Side-chain replacements in a minibinder against a bacterial GAF-domain protein

The target is a bacterial protein containing a GAF domain, and the sequence used here may represent only one domain of it. The binder is an 84-residue miniprotein.

Target sequence: MHTFHIHATDKAGIYQEILPQIQSLIEDETNLIANLANITAVLKEAFGWFWVGFYLVDTDKKQLVLGPFQGPLACTRIPYGRGVCGQSWAQEIPIVVEDVNTHPDHIACSSLSQSEIVVPVFNLRHQVIAVLDVDADKTAQFDDIDAEYLGKLAQIITTQHG

Starting binder sequence: MEMEMIVRDNDTDEVLARYTRDVTRDNAEAAFDEFFKLARLIGSGPMIMYAIGDDSWRLKFLDDDDDDDDDADFYIEIRLRDDN

Predicted starting complex, target first:
Amino acid sequence: MHTFHIHATDKAGIYQEILPQIQSLIEDETNLIANLANITAVLKEAFGWFWVGFYLVDTDKKQLVLGPFQGPLACTRIPYGRGVCGQSWAQEIPIVVEDVNTHPDHIACSSLSQSEIVVPVFNLRHQVIAVLDVDADKTAQFDDIDAEYLGKLAQIITTQHG
Amino acid sequence: MEMEMIVRDNDTDEVLARYTRDVTRDNAEAAFDEFFKLARLIGSGPMIMYAIGDDSWRLKFLDDDDDDDDDADFYIEIRLRDDN
Repeated sequence: MHTFHIHATDKAGIYQEILPQIQSLIEDETNLIANLANITAVLKEAFGWFWVGFYLVDTDKKQLVLGPFQGPLACTRIPYGRGVCGQSWAQEIPIVVEDVNTHPDHIACSSLSQSEIVVPVFNLRHQVIAVLDVDADKTAQFDDIDAEYLGKLAQIITTQHG
Repeated sequence: MEMEMIVRDNDTDEVLARYTRDVTRDNAEAAFDEFFKLARLIGSGPMIMYAIGDDSWRLKFLDDDDDDDDDADFYIEIRLRDDN
């Protein structure tokens, strides 16, 4: 049984504390879905985000399929290149949306989402296998700090499951 | 329509370089991809995209080396404009 310890109150400090604990949590589990589920639970506990989850690449259908998440109901399928998640998959980079109401290709799975960050997860051959999607119910909640540390989290997943 | 890629100084927002392409609905995606590739070539470190409007994007670079050979830290804007 794992217990997480979070003492920092600033965003960067929280990331710095939880990332090593996440790495330890997942290193002995070989099932990707199990590890992604636990990761969303840790992130929800640490940050209290409105929604946090993974979408998994289905290469045959060229779409993202809803994986483990925390928060309200979400879209189950997102086409390649559509929405912030599809764009992060296609462009292979993190995307920050400061205000979803100004972004025309935002797929509105919840009317309460106001800002979003999406970070791609790669296998060892640099192919996107998933995206990590985080939504907040306030604008401008994500920045370079989130992109940096969620990128490092994605690399931890890559190392374990790539 | 015209797609622009603008390189700006992080501190002053002054334009350091400007690239333009005439585009149509059919080729705007390809033009964006060309500018995106150029952005990867001239920047260093991991790149982040900010979606900041209907037809505009900002690209920023993590871990930009303050000791590098370039004269200034920069960010990149890509935007789609109507010809007027």

The site on the target consists of a strand (I95, V96, V97), the loops flanking it, and nearby helical residues, among them Q91, T102, D144, A147 and E148. In the starting design, the binder's third strand pairs with this target strand through backbone hydrogen bonds from M49 and A51. The binder's first helix places F36 and R40 near target Q91, while its Y50 and K60 engage target D144.

All structures and binding outcomes described here are computed, not measured. Each variant is made from the best design so far, called the parent, and every replacement is in the binder.

(1) A51T+L62Y lowers predicted binding relative to the parent. On the third strand, T51 keeps alanine's backbone hydrogen bond to target V96 and its contact with H103, and adds a backbone bond to E98. The loop residue L62 rests against target E148, whereas Y62 finds no steady partner. Binder I48 also loses target D144, and Y50 loses E98. These losses may outweigh the added bond, although neither replacement can be blamed alone.

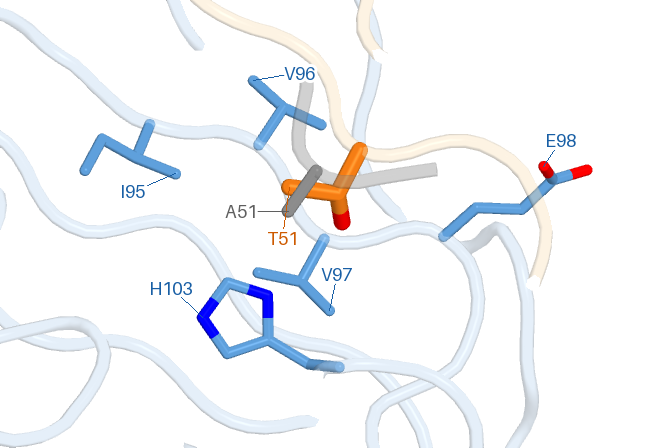
A51T is shown near target I95, V96, V97, E98 and H103, with the old side chain gray, the new one orange and the target's residues blue. Dashes in these pictures mark polar contacts in a single prediction; the discussion ignores those that don't recur across predictions.

(2) The A51P variant's predicted grip on the target is tighter than before. Proline has no amide hydrogen, and the backbone bond from this position to target V96 disappears, as does the one between binder D54 and target T102. In exchange, the ring lies against target I95 and V97 as well as H103. The added nonpolar contact, perhaps helped by a stiffer backbone, appears to be worth more than the lost bonds. This variant becomes the parent.

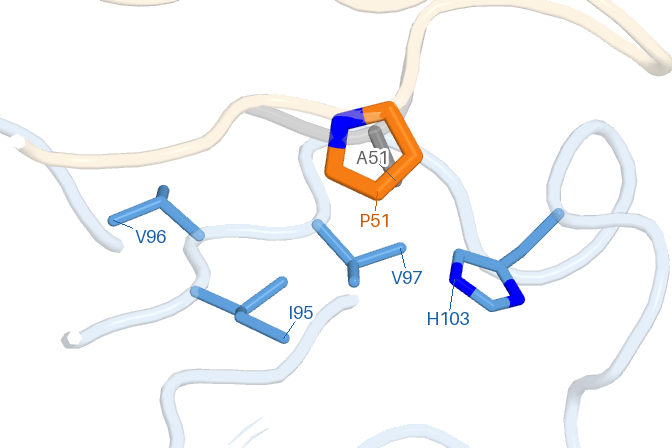
A51P is shown with target I95, V96, V97 and H103.

(3) The binder with E29F is expected to bind much less avidly than the parent. E29, in the first helix, has no steady contact with the target, yet with phenylalanine there the complex can no longer be modelled with confidence. The contacts do not explain this result; an effect on the binder's own structure is one possibility.

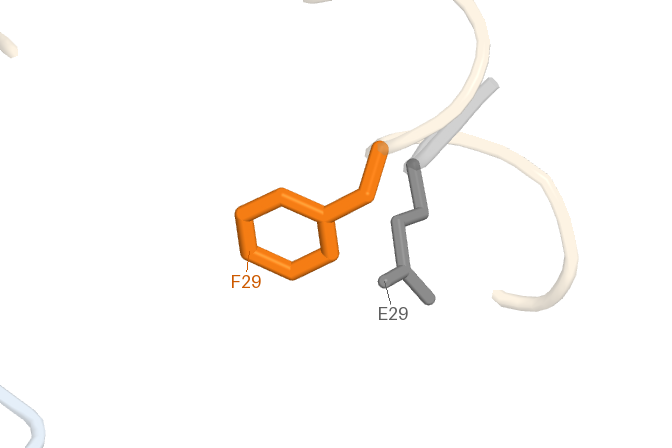
E29F is shown laid onto the parent's pose, with no target residue near enough to be drawn.

(4) The I52L+K60R change helps predicted binding. In the parent, K60 on the fourth strand only grazes target D144, whereas R60 both lies against it and forms a salt bridge. Arginine's longer reach and broad guanidinium group are well suited to a carboxylate. On the third strand, I52 has no steady contact and L52 just brushes target T102. The salt bridge is the likelier source of the gain, though the two replacements are not separated. Both are carried forward.

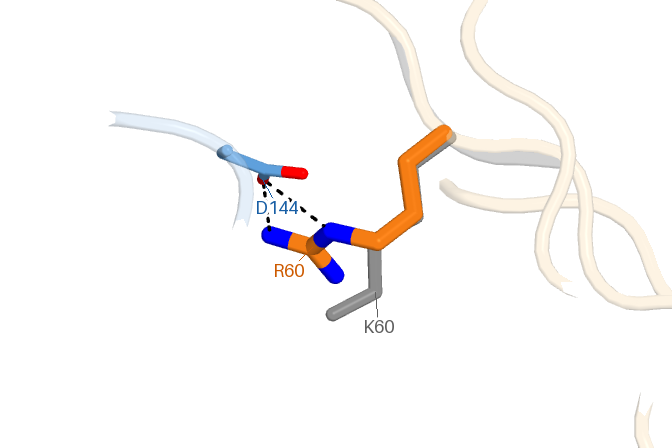
K60R is shown beside target D144.

(5) F36I+R40W+M47A+I48A sends predicted binding far below the parent's. F36 covers target Q91 and I93, but I36 scarcely reaches Q91. I48 sits against target P94, D144 and A147, while A48 makes only glancing contacts, and position 47 remains marginal. W40 does settle onto target I93, and binder F32, M49 and L62 pick up contacts, although M49 loses target I95. Shrinking several nonpolar side chains together probably leaves the interface too loosely filled.

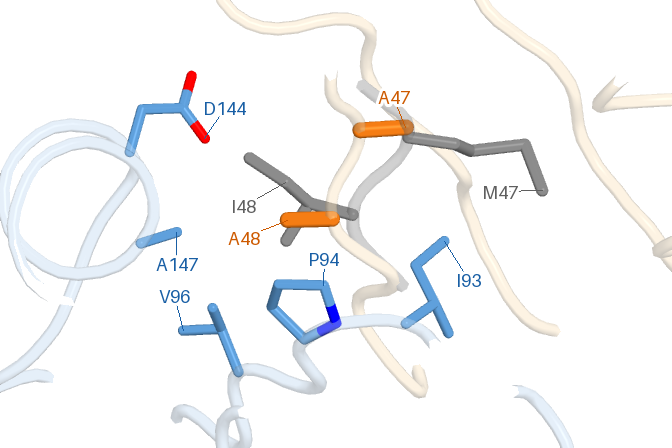
I48A and M47A are shown with target I93, P94, V96, D144 and A147.

(6) The M47W+P51S variant's computed grip is much looser than the parent's. Tryptophan at 47 does no more than methionine, skimming target I93 and P94. S51 makes backbone bonds to target V96 and E98 and a hydrogen bond to H103, but gives up proline's contact with I95. Binder R60 also packs less closely on target D144. As in variant 1, extra hydrogen bonds at 51 accompany a decline, though again a second replacement could be responsible.

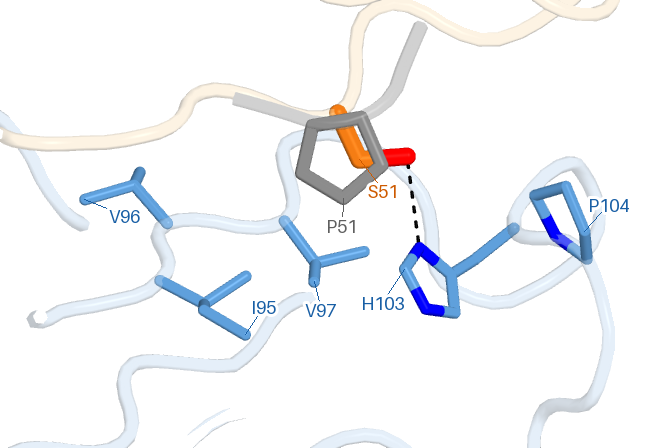
P51S is shown with target I95, V96, V97, H103 and P104.

(7) The binder with I48F+R60H is predicted to bind less avidly than the parent. F48 meets the same target residues as isoleucine (P94, D144 and A147), so its ring gains no new partner. H60 offers target D144 a hydrogen bond in place of arginine's packing and salt bridge. Histidine is shorter and mostly uncharged at neutral pH, which makes the lost charge pair a plausible cause.

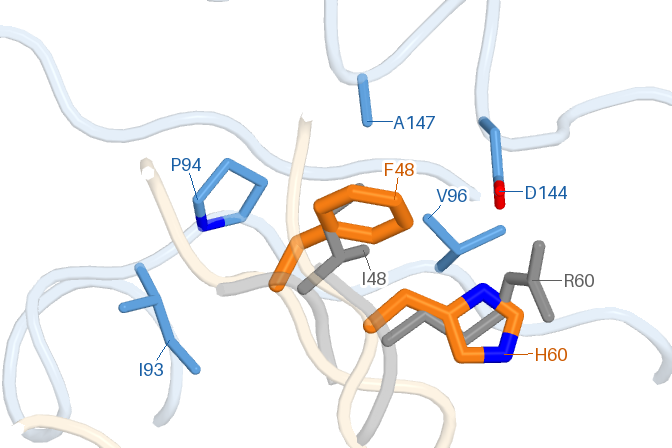
I48F and R60H are shown with target I93, P94, V96, D144 and A147.

(8) The F36W+Y50W+P51A+R60N change greatly hurts predicted binding. W36 keeps phenylalanine's contacts with target Q91 and I93. W50 still touches target V96 and hydrogen-bonds to D144, and it reaches D143, but it lacks tyrosine's contact with E98 and its bond to the D144 backbone. A51 regains the backbone bond to target V96 while losing I95 and V97, and neutral N60 can hydrogen-bond to D144 but cannot form a salt bridge. Features of both earlier gains are thus removed together, which may account for the size of the drop.

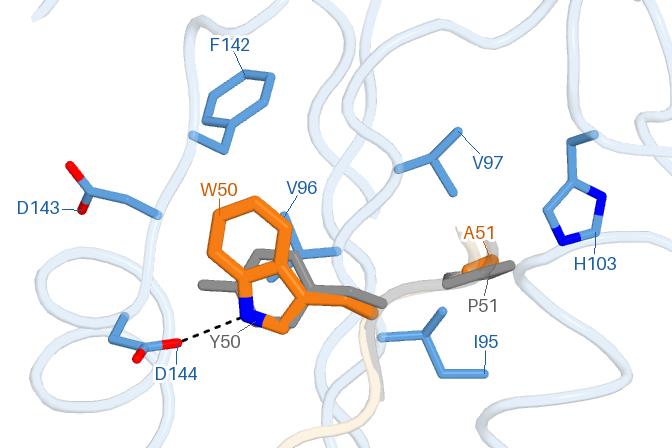
Y50W and P51A are shown with target I95, V96, V97, H103, F142, D143 and D144.

(9) F36L+M47H+I48L+D54T brings predicted binding steeply down from the parent's. No reliable binding arrangement emerges, so the new contacts are unknown. The replacements alter two well-seated residues, F36 on target Q91 and I93 and I48 on P94, D144 and A147, along with the peripheral M47 and D54. Polar histidine may be a poor neighbor for target I93 and P94, but its share cannot be determined.

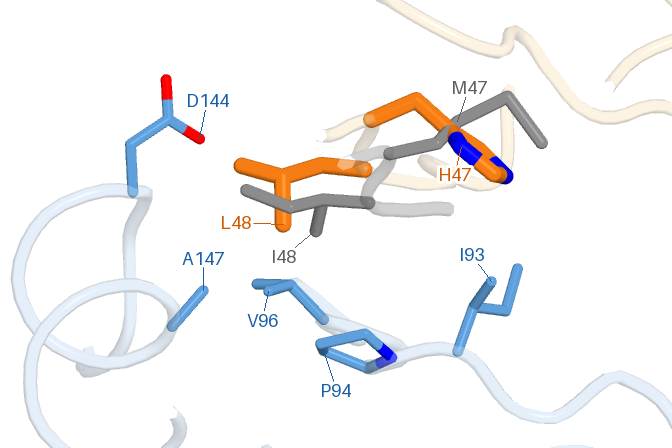
I48L and M47H are shown with target I93, P94, V96, D144 and A147.

(10) The R40K variant's modelled grip is about as tight as before. In the parent, this helix arginine lies only lightly against target Q91 and I93. Lysine keeps the positive charge and donates a hydrogen bond to the Q91 backbone. A bond from so flexible a side chain evidently adds little, and the parent keeps R40.

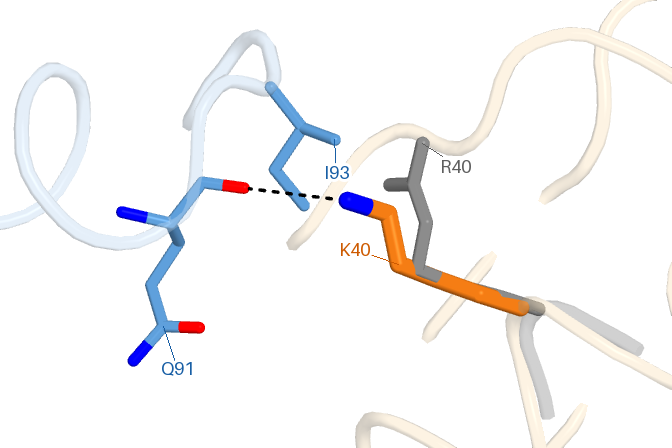
R40K is shown with target Q91 and I93.

(11) The binder with R40W+M47L+R60E+L62I is expected to bind far less avidly than the parent, and its position on the target is uncertain. R40 and M47 make only light contacts in the parent, but R60 pairs with target D144 and L62 rests on D144 and E148. Glutamate at 60 would put a negative charge against this acidic patch. Repulsion is a reasonable inference, although the other three replacements may contribute.

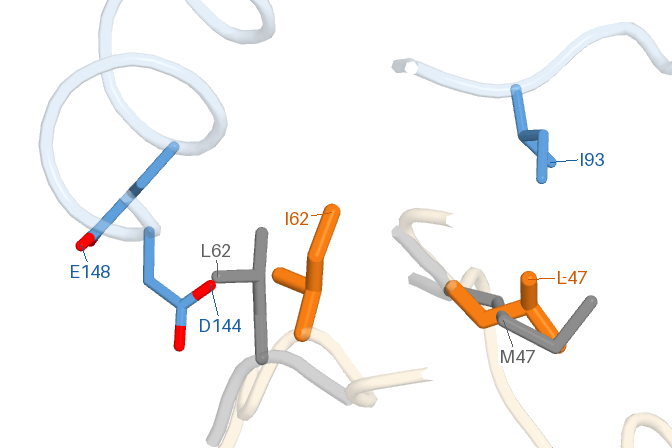
L62I and M47L are shown laid onto the parent's pose, with target I93, D144 and E148.

(12) The M47E+L62N change is very damaging to predicted binding, leaving no trustworthy model of the complex. Both replacements exchange a nonpolar side chain for a polar one. E47 would bring a charge near target I93 and P94 and add to the negative charge facing an acidic site. N62 would give up leucine's hydrocarbon surface against target D144 and E148. Either effect could matter.

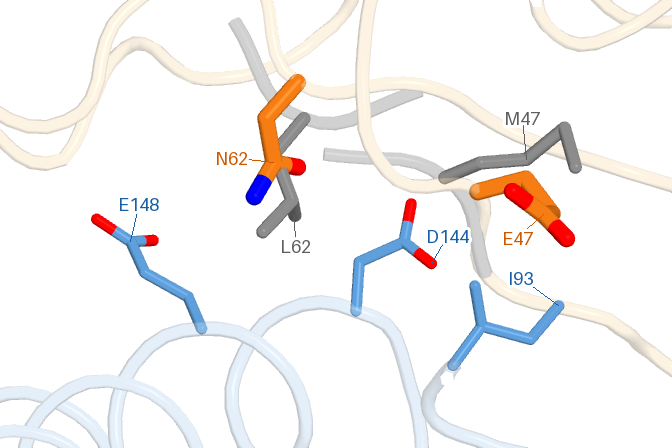
L62N and M47E are shown laid onto the parent's pose, with target I93, D144 and E148.

(13) F36M+I48R+Y50F+D54E leaves predicted binding far weaker than the parent's, with no dependable placement of the binder. F50 lacks the hydroxyl that suits tyrosine to hydrogen bonding with target D144, and R48 would push a long, charged side chain against target P94 and A147. These seem likelier causes than the flexible M36 in the helix or the conservative E54 in the loop, but none is tested alone.

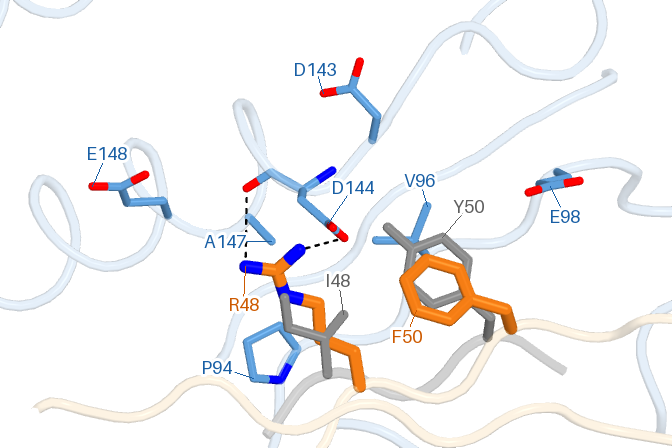
I48R and Y50F are shown with target P94, V96, E98, D143, D144, A147 and E148.

(14) The I48L+L52F variant's predicted grip is looser than the parent's. Leucine, which branches farther from the backbone than isoleucine, keeps target P94 but loses D144 and A147. F52 loses the faint contact that L52 has with target T102. Both third-strand positions therefore touch less of the target, and this variant alone cannot show which matters.

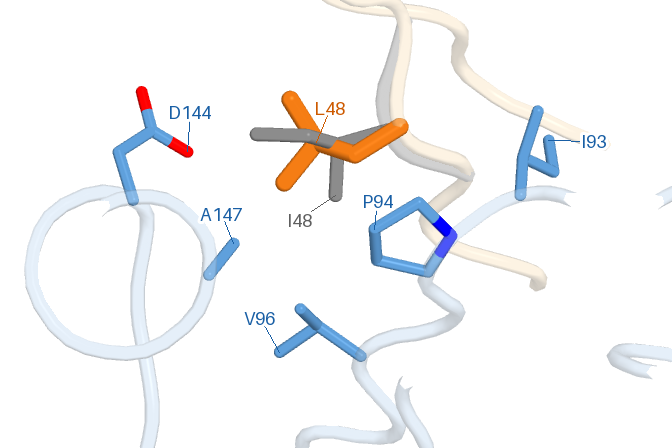
I48L is shown with target I93, P94, V96, D144 and A147.

(15) The binder with I48L+D54N is expected to bind about as avidly as the parent, which is retained. L48 again contacts only target P94, and N54 drops the slight contact between D54 and target T102. Leucine at 48 thus seems tolerable, pointing to L52F as the liability in variant 14, unless removing the negative charge at 54 offsets a cost here.

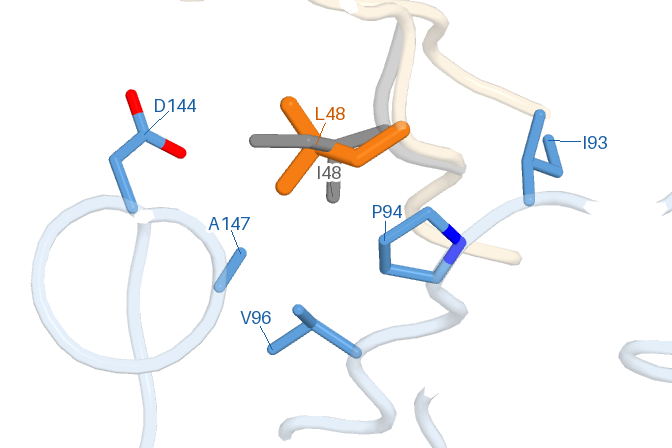
I48L is shown among target I93, P94, V96, D144 and A147.

(16) The D33T+F36V+L41E+I48V change improves predicted binding. In the first helix, T33 hydrogen-bonds to target Q91, which D33 only grazes, while V36 gives up most of phenylalanine's contact with Q91 and I93. Binder F32 now lies against target Q91, R40 bonds to the E92 backbone, and M49 gains I93, so neighbors appear to compensate for the lost ring. V48 keeps target P94 and A147 but not D144, and position 41 has no steady contact before or after. No single replacement can be credited, and all four are kept.

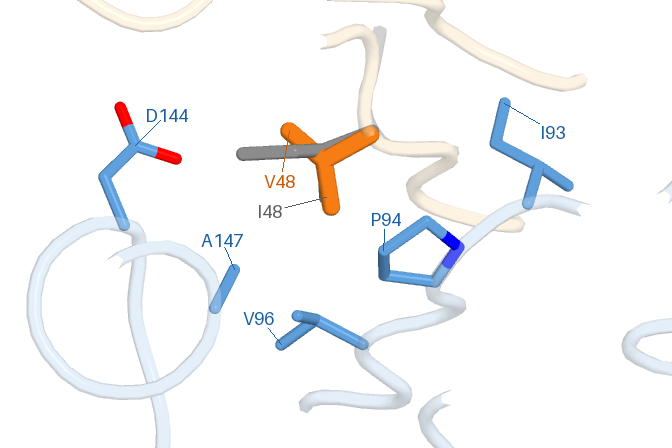
I48V is shown with target I93, P94, V96, D144 and A147.

Variant 16 is the best design overall, carrying D33T+F36V+L41E+I48V+A51P+I52L+K60R. Its predicted binding is far better than that of the starting design, and its interface is modelled with confidence.

Final binder sequence: MEMEMIVRDNDTDEVLARYTRDVTRDNAEAAFTEFVKLAREIGSGPMVMYPLGDDSWRLRFLDDDDDDDDDADFYIEIRLRDDN

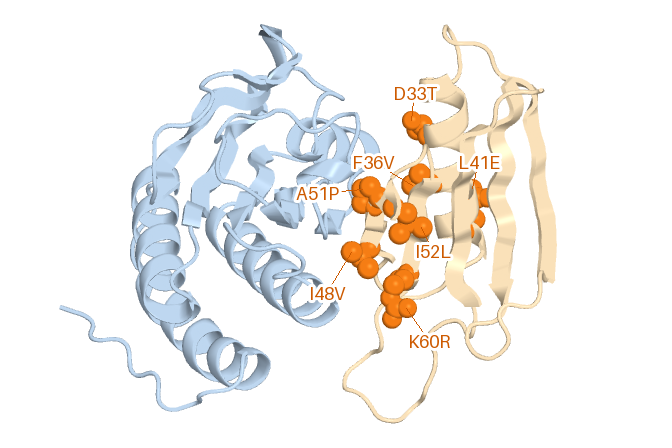
The final complex is shown with the target pale blue, the binder pale orange and the side chains that differ from the start as orange spheres.

For this target, the predictions favor a binder strand paired with the target's P94 to V97 segment. M49 supplies backbone bonds to target P94 and V96 and covers I93 and I95, while Y50 lies on V96 and E98 and hydrogen-bonds to D144. Proline at binder position 51, against target I95, V97 and H103, is the only gain traced to a single replacement. Position 48 suits a modest branched hydrocarbon, such as valine or isoleucine, over target P94 and A147.

At the acidic patch, the favored binder residues are arginine at 60, paired with target D144, and leucine at 62, against D144, A147 and E148. Nearby, binder D65 forms a salt bridge with target K152, though it also sits close to the like charge of E148. Around target Q91, the best design uses packing from F32 and hydrogen bonds from T33 and R40, and it needs no aromatic ring at 36.

The predictions argue against phenylalanine at binder position 29. Less firmly, since these replacements come in combinations, they disfavor a neutral or acidic residue at 60, a small polar one at 51, alanine or arginine at 48, phenylalanine at 52, and the replacements tried for M47, Y50 and L62.